User: The target is an Ig domain-containing protein from Photobacterium aquimaris: MKPDVKPNNKPEISNVIYTLNNTPPWLSINSTTGLLSGTPLENNIGISNFNIIVSDGKYSVSQPISLTITANTA

The starting antibody Fv, numbered sequentially along each chain, is: VH: QVQLVQSGAEVKKPGASVKVSCKASGYIFTDYFMHWVRQAPGQGLEWMGWILPIVGYANYTQMFQGRVTMTRDTSISTAYMEVSRLRSDDTAVYYCARSSSDPDYDEGFDVWGKGTTVTVSS VL: QSALTQPPSASGSPGQSVTISCTGTSSDIGDYDDVSWYQQHPGKAPKLMIYEVSNRPSGVPDRFSGSKSGNTASLTVSGLQAEDEADYYCSSYASGYQWVFGGGTKLTVL

The predicted pose of the binder on its target:
Amino acid sequence: MKPDVKPNNKPEISNVIYTLNNTPPWLSINSTTGLLSGTPLENNIGISNFNIIVSDGKYSVSQPISLTITANTA
Amino acid sequence: QVQLVQSGAEVKKPGASVKVSCKASGYIFTDYFMHWVRQAPGQGLEWMGWILPIVGYANYTQMFQGRVTMTRDTSISTAYMEVSRLRSDDTAVYYCARSSSDPDYDEGFDVWGKGTTVTVSS
Amino acid sequence: QSALTQPPSASGSPGQSVTISCTGTSSDIGDYDDVSWYQQHPGKAPKLMIYEVSNRPSGVPDRFSGSKSGNTASLTVSGLQAEDEADYYCSSYASGYQWVFGGGTKLTVL
Repeated sequence: MKPDVKPNNKPEISNVIYTLNNTPPWLSINSTTGLLSGTPLENNIGISNFNIIVSDGKYSVSQPISLTITANTA
Repeated sequence: QVQLVQSGAEVKKPGASVKVSCKASGYIFTDYFMHWVRQAPGQGLEWMGWILPIVGYANYTQMFQGRVTMTRDTSISTAYMEVSRLRSDDTAVYYCARSSSDPDYDEGFDVWGKGTTVTVSS
Repeated sequence: QSALTQPPSASGSPGQSVTISCTGTSSDIGDYDDVSWYQQHPGKAPKLMIYEVSNRPSGVPDRFSGSKSGNTASLTVSGLQAEDEADYYCSSYASGYQWVFGGGTKLTVL
């Protein structure tokens, strides 16, 4: 896969958008920075498989993510 | 066969809203951006924005920020475009058009709907 | 804010060649190969004729060709025929997740 991401004309800002697909409802992503956030609940223990969709408005790519939630995370 | 079927013509008064639909068939709806492009009588094409149906994220040209909403229903492969607070200069033909989100299959805006005429008159 | 500039009209006689220009910025045209061309007959939806500067989709005759040099893309229609009389628009991806169309060129076959 060879994405064709057109550079932003503002050199300090990336020209891509981050979104989530097939995610649990407790998980969110900052569309500009790509930072994932959220607090899983007890019934979310286990493996969550989802995708981060990265788009420049011309193309998109899907990045698969596997996230494991455990009961005693410190 | 790939096609985009748009809803019928609309006549509206200033200040009203209009919602145009675009039903896709013959391809994987979530693999393509859906664009909306309008054309006022005797004028050129004006790009309004796109929606990425896999996630429902939409982006609009600055001129239409705050007045346009693009949505979709993936269960029926249909995109929607709504313009609020209509003005007489919103009178135009509104087209939907797709473009591939995959660079290996990019062929520009390769399939267009036939257009929906929206007339805004007092 | 970028715009693509096209001549408002162009003309040629049957069998001749006509070139329609589309000028933008380096970010609209010069640095990237995302220019497309659309043909529109009166009362009809636009039809894709050229994508990625020079590629023809299936079903478009090879007398339609595209190129670019610097910040100017060109559509050349050779062997002009009466059905080529139409409006032609260029388009490109612009910064900020935006797409832009040129103002259009009315091609007349004399």

Model: All structures and binding outcomes here are computed predictions, not measurements.

User: What happens in the first round, with VH W50S and VL E52I?

Model: The calculation is indifferent to the pair, so the start remains the working design. VH W50 rests against target I17 and G57, and VL E52 grazes target Y59; neither replacement keeps a steady contact. The pose shifts, VH Y57 leaves target T19 and VL Y97 leaves target I17. A new salt bridge from VH D106 to target K58 may offset these losses.

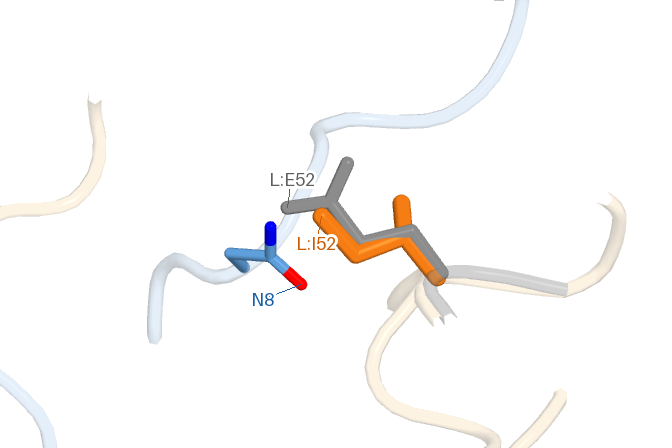
VL E52I near target N8, with the old binder laid onto the new pose, the old side chain gray, the new one orange and the target blue. Throughout, dashed lines are the polar contacts of just the one model drawn; only those that persist from model to model count as bonds in the text.

User: What about VH Y57G with VL S27F?

Model: This pair is disfavored and dropped. VH Y57 covers target I17 and T19, while VL S27 has no steady partner. The variant cannot be placed reliably on the target. Losing the tyrosine ring is a plausible cause, though the edits are not tested separately.

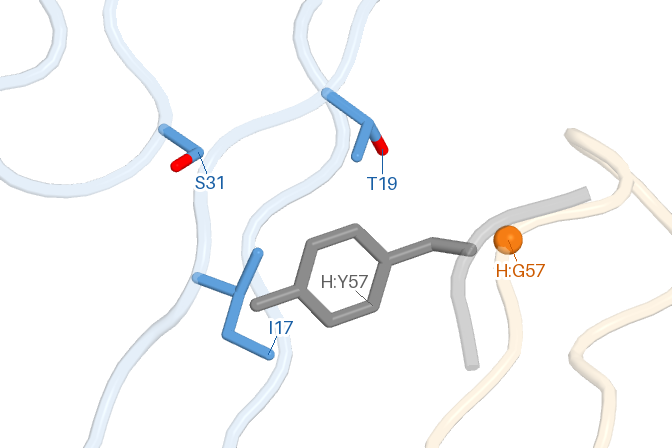
VH Y57G with target I17, T19 and S31.

User: And VH D102N alone?

Model: It makes no appreciable difference and is not kept. Aspartate and asparagine both just brush target Y59, suggesting that the charge here matters little.

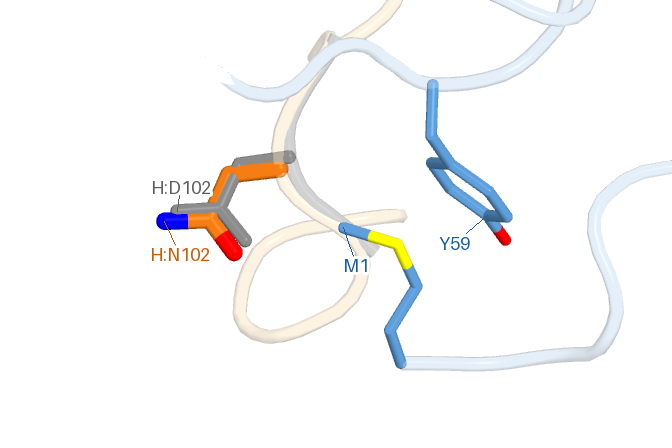
VH D102N with target M1 and Y59.

User: How does VL S95Y fare?

Model: It comes out level with the working design, which stays. The serine has no steady contact, whereas tyrosine reaches target E12 in a shifted pose. That extra packing brings no predicted gain in binding.

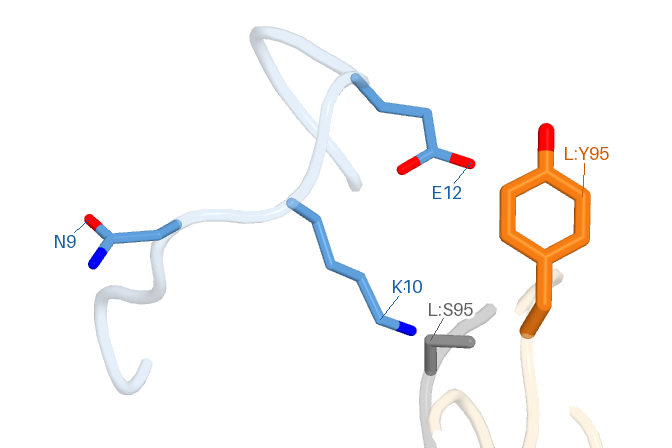
VL S95Y with target N9, K10 and E12.

User: What does VH L52M do?

Model: It is favored by the calculation and enters the working design. Leucine only skims target I53, S55 and S60, while methionine settles against S55. Its flexible, unbranched chain may fit this strand surface better. The pose shifts, costing VH V55 its packing on target I53 and VH S101 a hydrogen bond to target S60, although their backbone pairing survives.

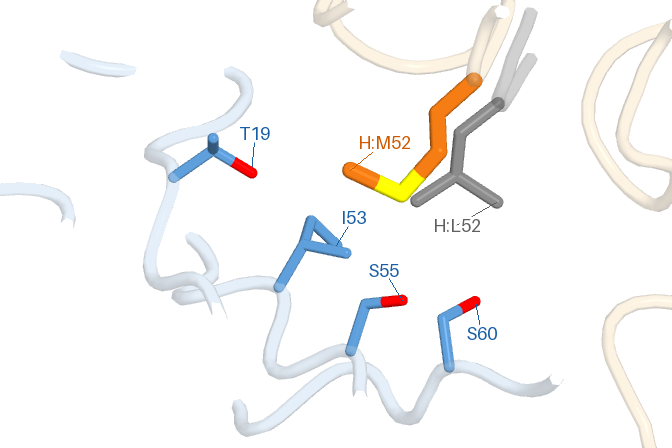
VH L52M with target T19, I53, S55 and S60.

User: What follows from VH I54V, VH D102E and VL Y93E?

Model: The calculation strongly disfavors them, and none is kept. In the working design, VH I54 meets target N21 and VH D102 grazes target Y59. VL Y93 hydrogen-bonds to the backbone of target D56 and lies against G57 and K58. No dependable pose emerges for the variant. Glutamate probably cannot replace that ring and its hydroxyl, but the other edits may contribute.

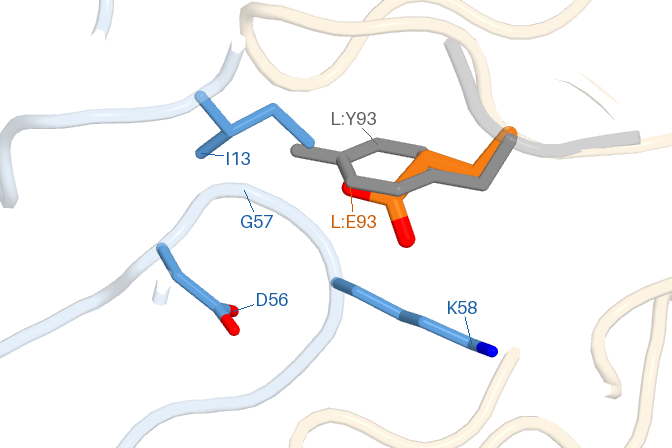
VL Y93E laid onto the earlier pose, with target I13, D56, G57 and K58.

User: How about VH M52Q, VL Y93M and VL S95Y?

Model: This set is also heavily disfavored and discarded. It replaces the methionine on target S55, the tyrosine on target D56 through K58, and a serine brushing target K10. The new binding geometry is uncertain. Since VL S95Y alone is neutral in the starting design, suspicion falls mainly on the other two edits.

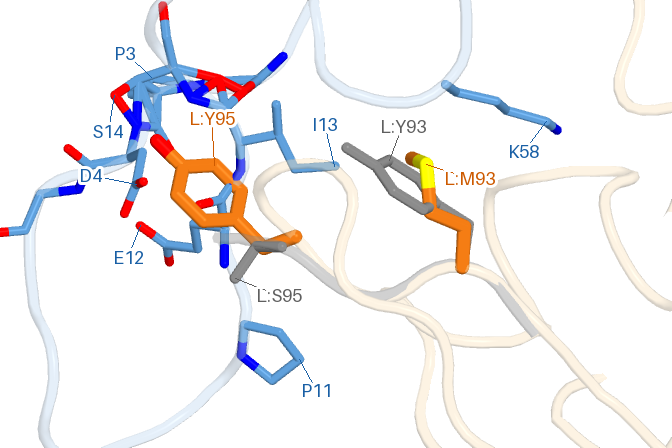
VL Y93M and S95Y laid onto the earlier pose, with target residues including E12, I13 and K58.

User: And VH I54L with VL Y93W?

Model: They are disfavored, so the working design stands. VH L54 keeps target N21 and adds I53, and VH F33 gains target S60. VL W93 covers target D56, G57 and K58 but lacks tyrosine's bond to the D56 backbone. Target G57 also loses its backbone bond with VH W50 and its packing with VL Y97. The added packing may not repay the lost hydrogen bonds.

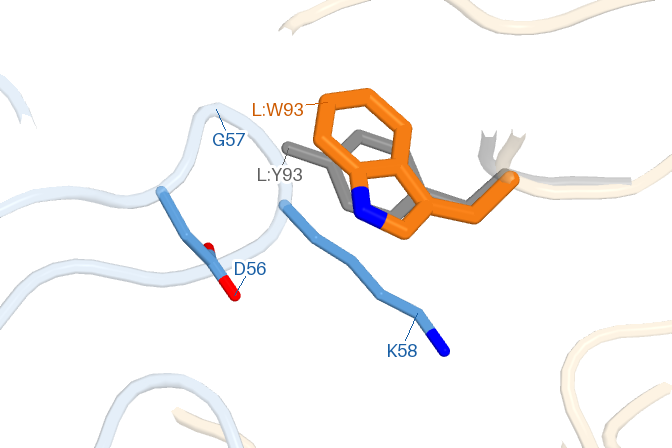
VL Y93W with target D56, G57 and K58, the old binder laid onto the new pose.

User: What comes of VL Y32E?

Model: The prediction is essentially unchanged, and the edit is left out. VL Y32 has no steady contact in the working design, while glutamate forms a salt bridge with target K58 as the pose shifts. That lysine already has a partner in VL D34, so another acid may add little.

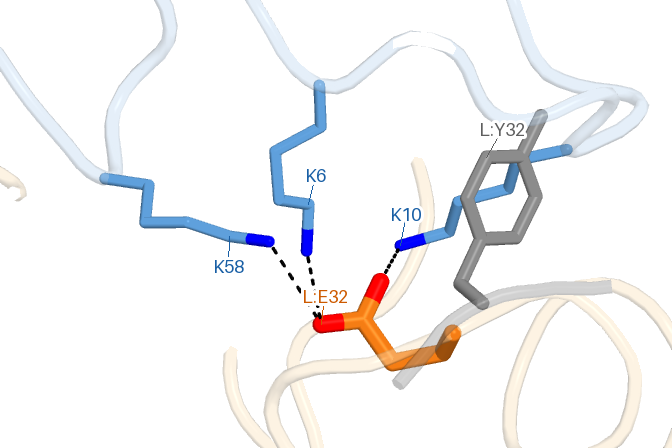
VL Y32E with target K6, K10 and K58, the old binder laid onto the new pose.

User: What about VH F33L, VL S27R and VL D34S?

Model: They are strongly disfavored by the calculation and set aside. VH F33 lies across target G57, K58 and Y59, VL D34 pairs with target K58, and VL S27 skims target K10. The variant has no trustworthy pose. Removing both an aromatic face and a countercharge around that lysine could explain the result.

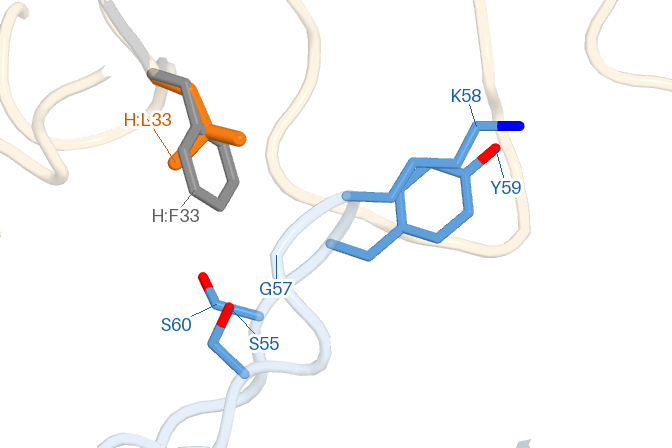
VH F33L laid onto the earlier pose, with target S55 and G57 through S60.

User: How do VL S95G and VL Y97R fare?

Model: The calculation favors the pair, and both are carried forward. VL R97 retains the tyrosine's hydrogen bond to the target N15 backbone and its packing on I17, D56 and G57, as suits a long chain with a polar tip. VL position 95 trades a light touch on target K10 for one on N15.

In the shifted pose, VL Y32 and the VL G96 backbone bond to target N15, and VL W99 bonds to the target G57 backbone. VH W50 loses its own G57 bond and its packing on target I17, and VL Y93 leaves G57. The new bonds may outweigh those losses, but neither edit can be credited alone.

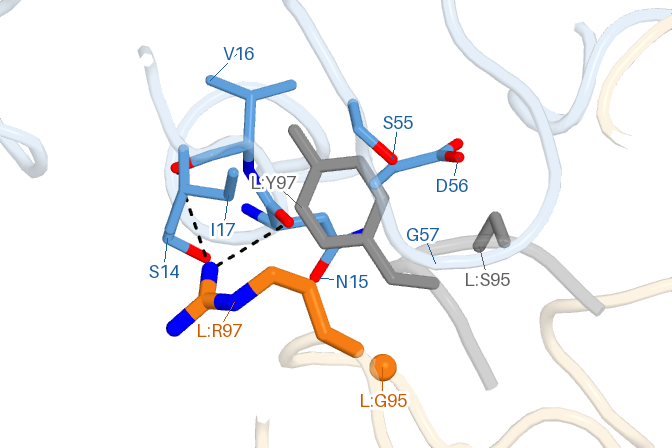
VL Y97R and S95G with target residues including N15, I17, D56 and G57.

User: What happens with VH F33A, S100V and S101D?

Model: The trio is sharply disfavored and goes no further. Beforehand, VH F33 covers target G57 through Y59, VH S100 grazes target K58, and VH S101 pairs backbone to backbone with target S60. The new contacts cannot be assigned with confidence. Loss of the phenyl ring is again a suspect, without being isolated.

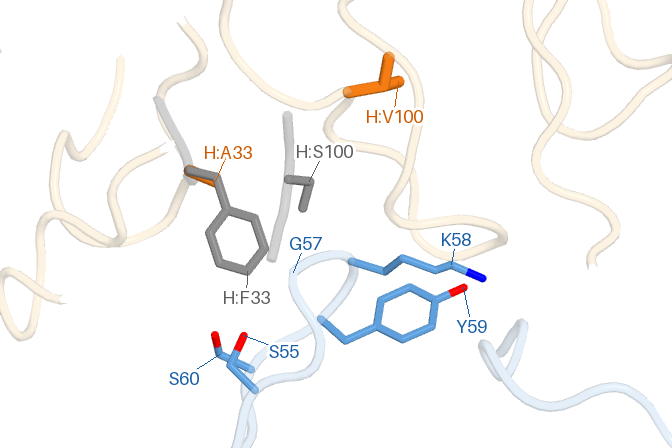
VH F33A and S100V laid onto the earlier pose, with target S55 and G57 through S60.

User: And VH W50M with VH S101T?

Model: The calculation disfavors this pair, so neither stays. Methionine still touches target G57, and threonine keeps the backbone bond to target S60. These local contacts do not explain the decline, though the pose shifts and VL Y32 loses its bond to target N15.

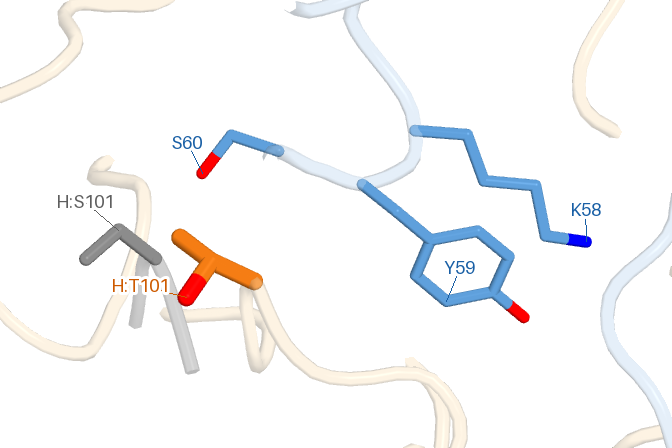
VH S101T with target K58, Y59 and S60.

User: What about VH S101Q, VH D106F and VL G96T?

Model: Together they are favored, and all join the working design. VH Q101 keeps the backbone pairing with target S60 and adds a hydrogen bond and packing there, plausibly through its longer reach. VH F106 gives up aspartate's hydrogen bond to target Y59 but still lies against it, now as an aromatic neighbor. VL T96 preserves the backbone bond to target N15, and VH I54 gains target I53. Each edit's share is unresolved.

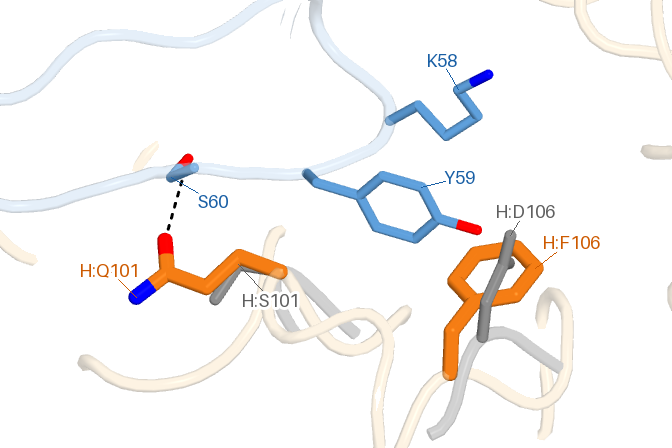
VH S101Q and D106F with target K58, Y59 and S60.

User: How does a round of VH F33H, VH F106D and VL R97G turn out?

Model: It is disfavored by a wide margin, leaving the working design intact. The edits put a more polar ring where VH F33 meets target G57 through Y59, restore the aspartate beside target Y59, and remove the arginine spanning target N15, I17, D56 and G57. Any could matter, and there is no reliable pose to inspect.

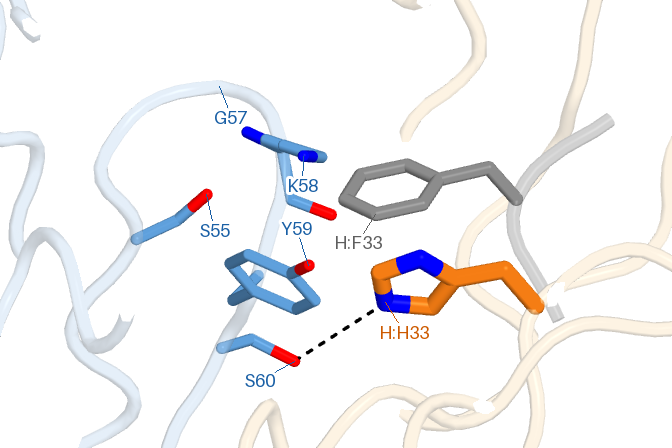
VH F33H with target S55 and G57 through S60.

User: What does VL Y93Q do alone?

Model: It is strongly disfavored and is not adopted. Tyrosine bonds to the target D56 backbone and presses against K58; with glutamine, the model finds no convincing placement. This single edit shows that the position matters, probably because tyrosine combines a flat packing surface with a hydroxyl at a suitable distance.

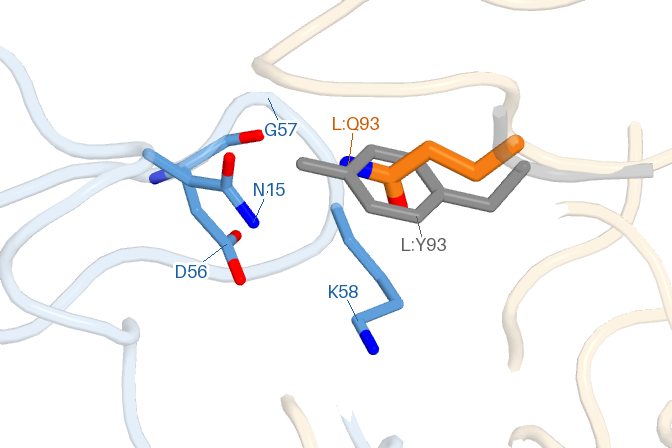
VL Y93Q laid onto the earlier pose, with target N15, D56, G57 and K58.

User: And VL R97I?

Model: The calculation heavily disfavors it, so arginine stays. Isoleucine retains target I17 and G57 but loses D56 and N15, including the N15 backbone bond. VL Y32 and T96 lose their N15 bonds too, and VL D34 loses packing on target K58. New packing of VH F106 on target K58 and VL Y93 on target G57 does not compensate. A long, hydrogen-bonding side chain appears to support the whole network around N15.

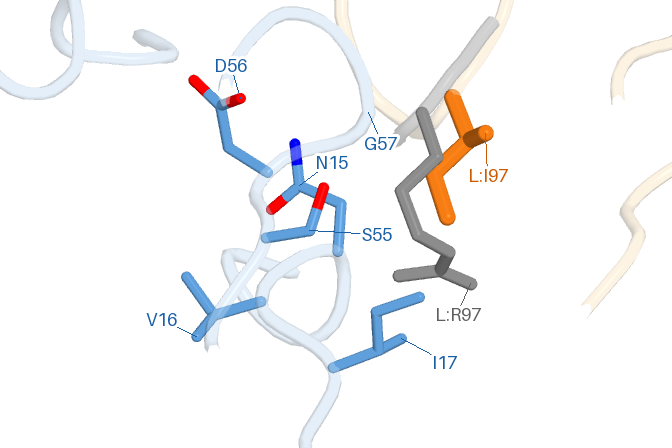
VL R97I with target residues including N15, I17, D56 and G57.

User: What comes of VH I54P, VL Y93W and VL G95R?

Model: They are strongly disfavored, and none is retained. Proline loses target I53 and only grazes N21. Tryptophan again covers target D56 through K58 without the backbone bond, and arginine finds no steady partner where glycine brushes target N15. VH F33 gains target S60 and VL E52 gains target K6, but VH Q101 loses its S60 packing, and VL Y32 and T96 lose their N15 bonds. The damage may be spread across several sites.

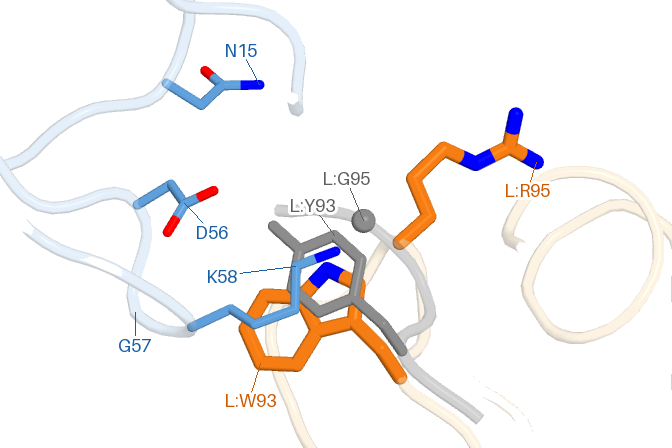
VL Y93W and G95R with target N15, D56, G57 and K58.

User: Which design is best overall?

Model: It is the one carrying VH L52M, S101Q and D106F with VL S95G, G96T and Y97R. The calculation favors it greatly over the start, with moderate confidence in its predicted interface.

Its sequence is: VH: QVQLVQSGAEVKKPGASVKVSCKASGYIFTDYFMHWVRQAPGQGLEWMGWIMPIVGYANYTQMFQGRVTMTRDTSISTAYMEVSRLRSDDTAVYYCARSSQDPDYFEGFDVWGKGTTVTVSS VL: QSALTQPPSASGSPGQSVTISCTGTSSDIGDYDDVSWYQQHPGKAPKLMIYEVSNRPSGVPDRFSGSKSGNTASLTVSGLQAEDEADYYCSSYAGTRQWVFGGGTKLTVL

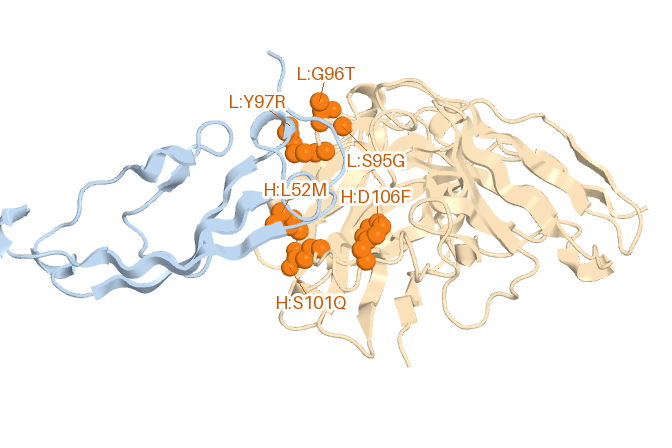
The final complex, with the target pale blue, the binder pale orange and side chains that differ from the start as orange spheres.

User: What does this target want from a binder?

Model: The predictions favor aromatic side chains around the target's D56 to Y59 loop: VH F33, W50 and F106, and VL Y93 and W99. The VL pair also hydrogen-bonds to the loop's backbone, while acidic VL D34 pairs with target K58.

Around target N15, they favor a long hydrogen-bond donor such as VL R97, supported by VL Y32 and the VL T96 backbone. Along the target's strands, they favor flexible VH M52 on I53 and S55, largely nonpolar packing from VH I54, V55 and Y57 across N21, T19 and I17, and polar VH Q101 at S60.

The clearest things to avoid are glutamine at VL 93 and isoleucine at VL 97. Every variant replacing VL Y93, VH F33 or VH Y57 is disfavored, although the VH evidence comes only from combined edits. Extra peripheral packing or another salt bridge to target K58 brings no predicted gain, and designs that give up the hydrogen bonds to target N15 or D56 fare worse even when they add packing.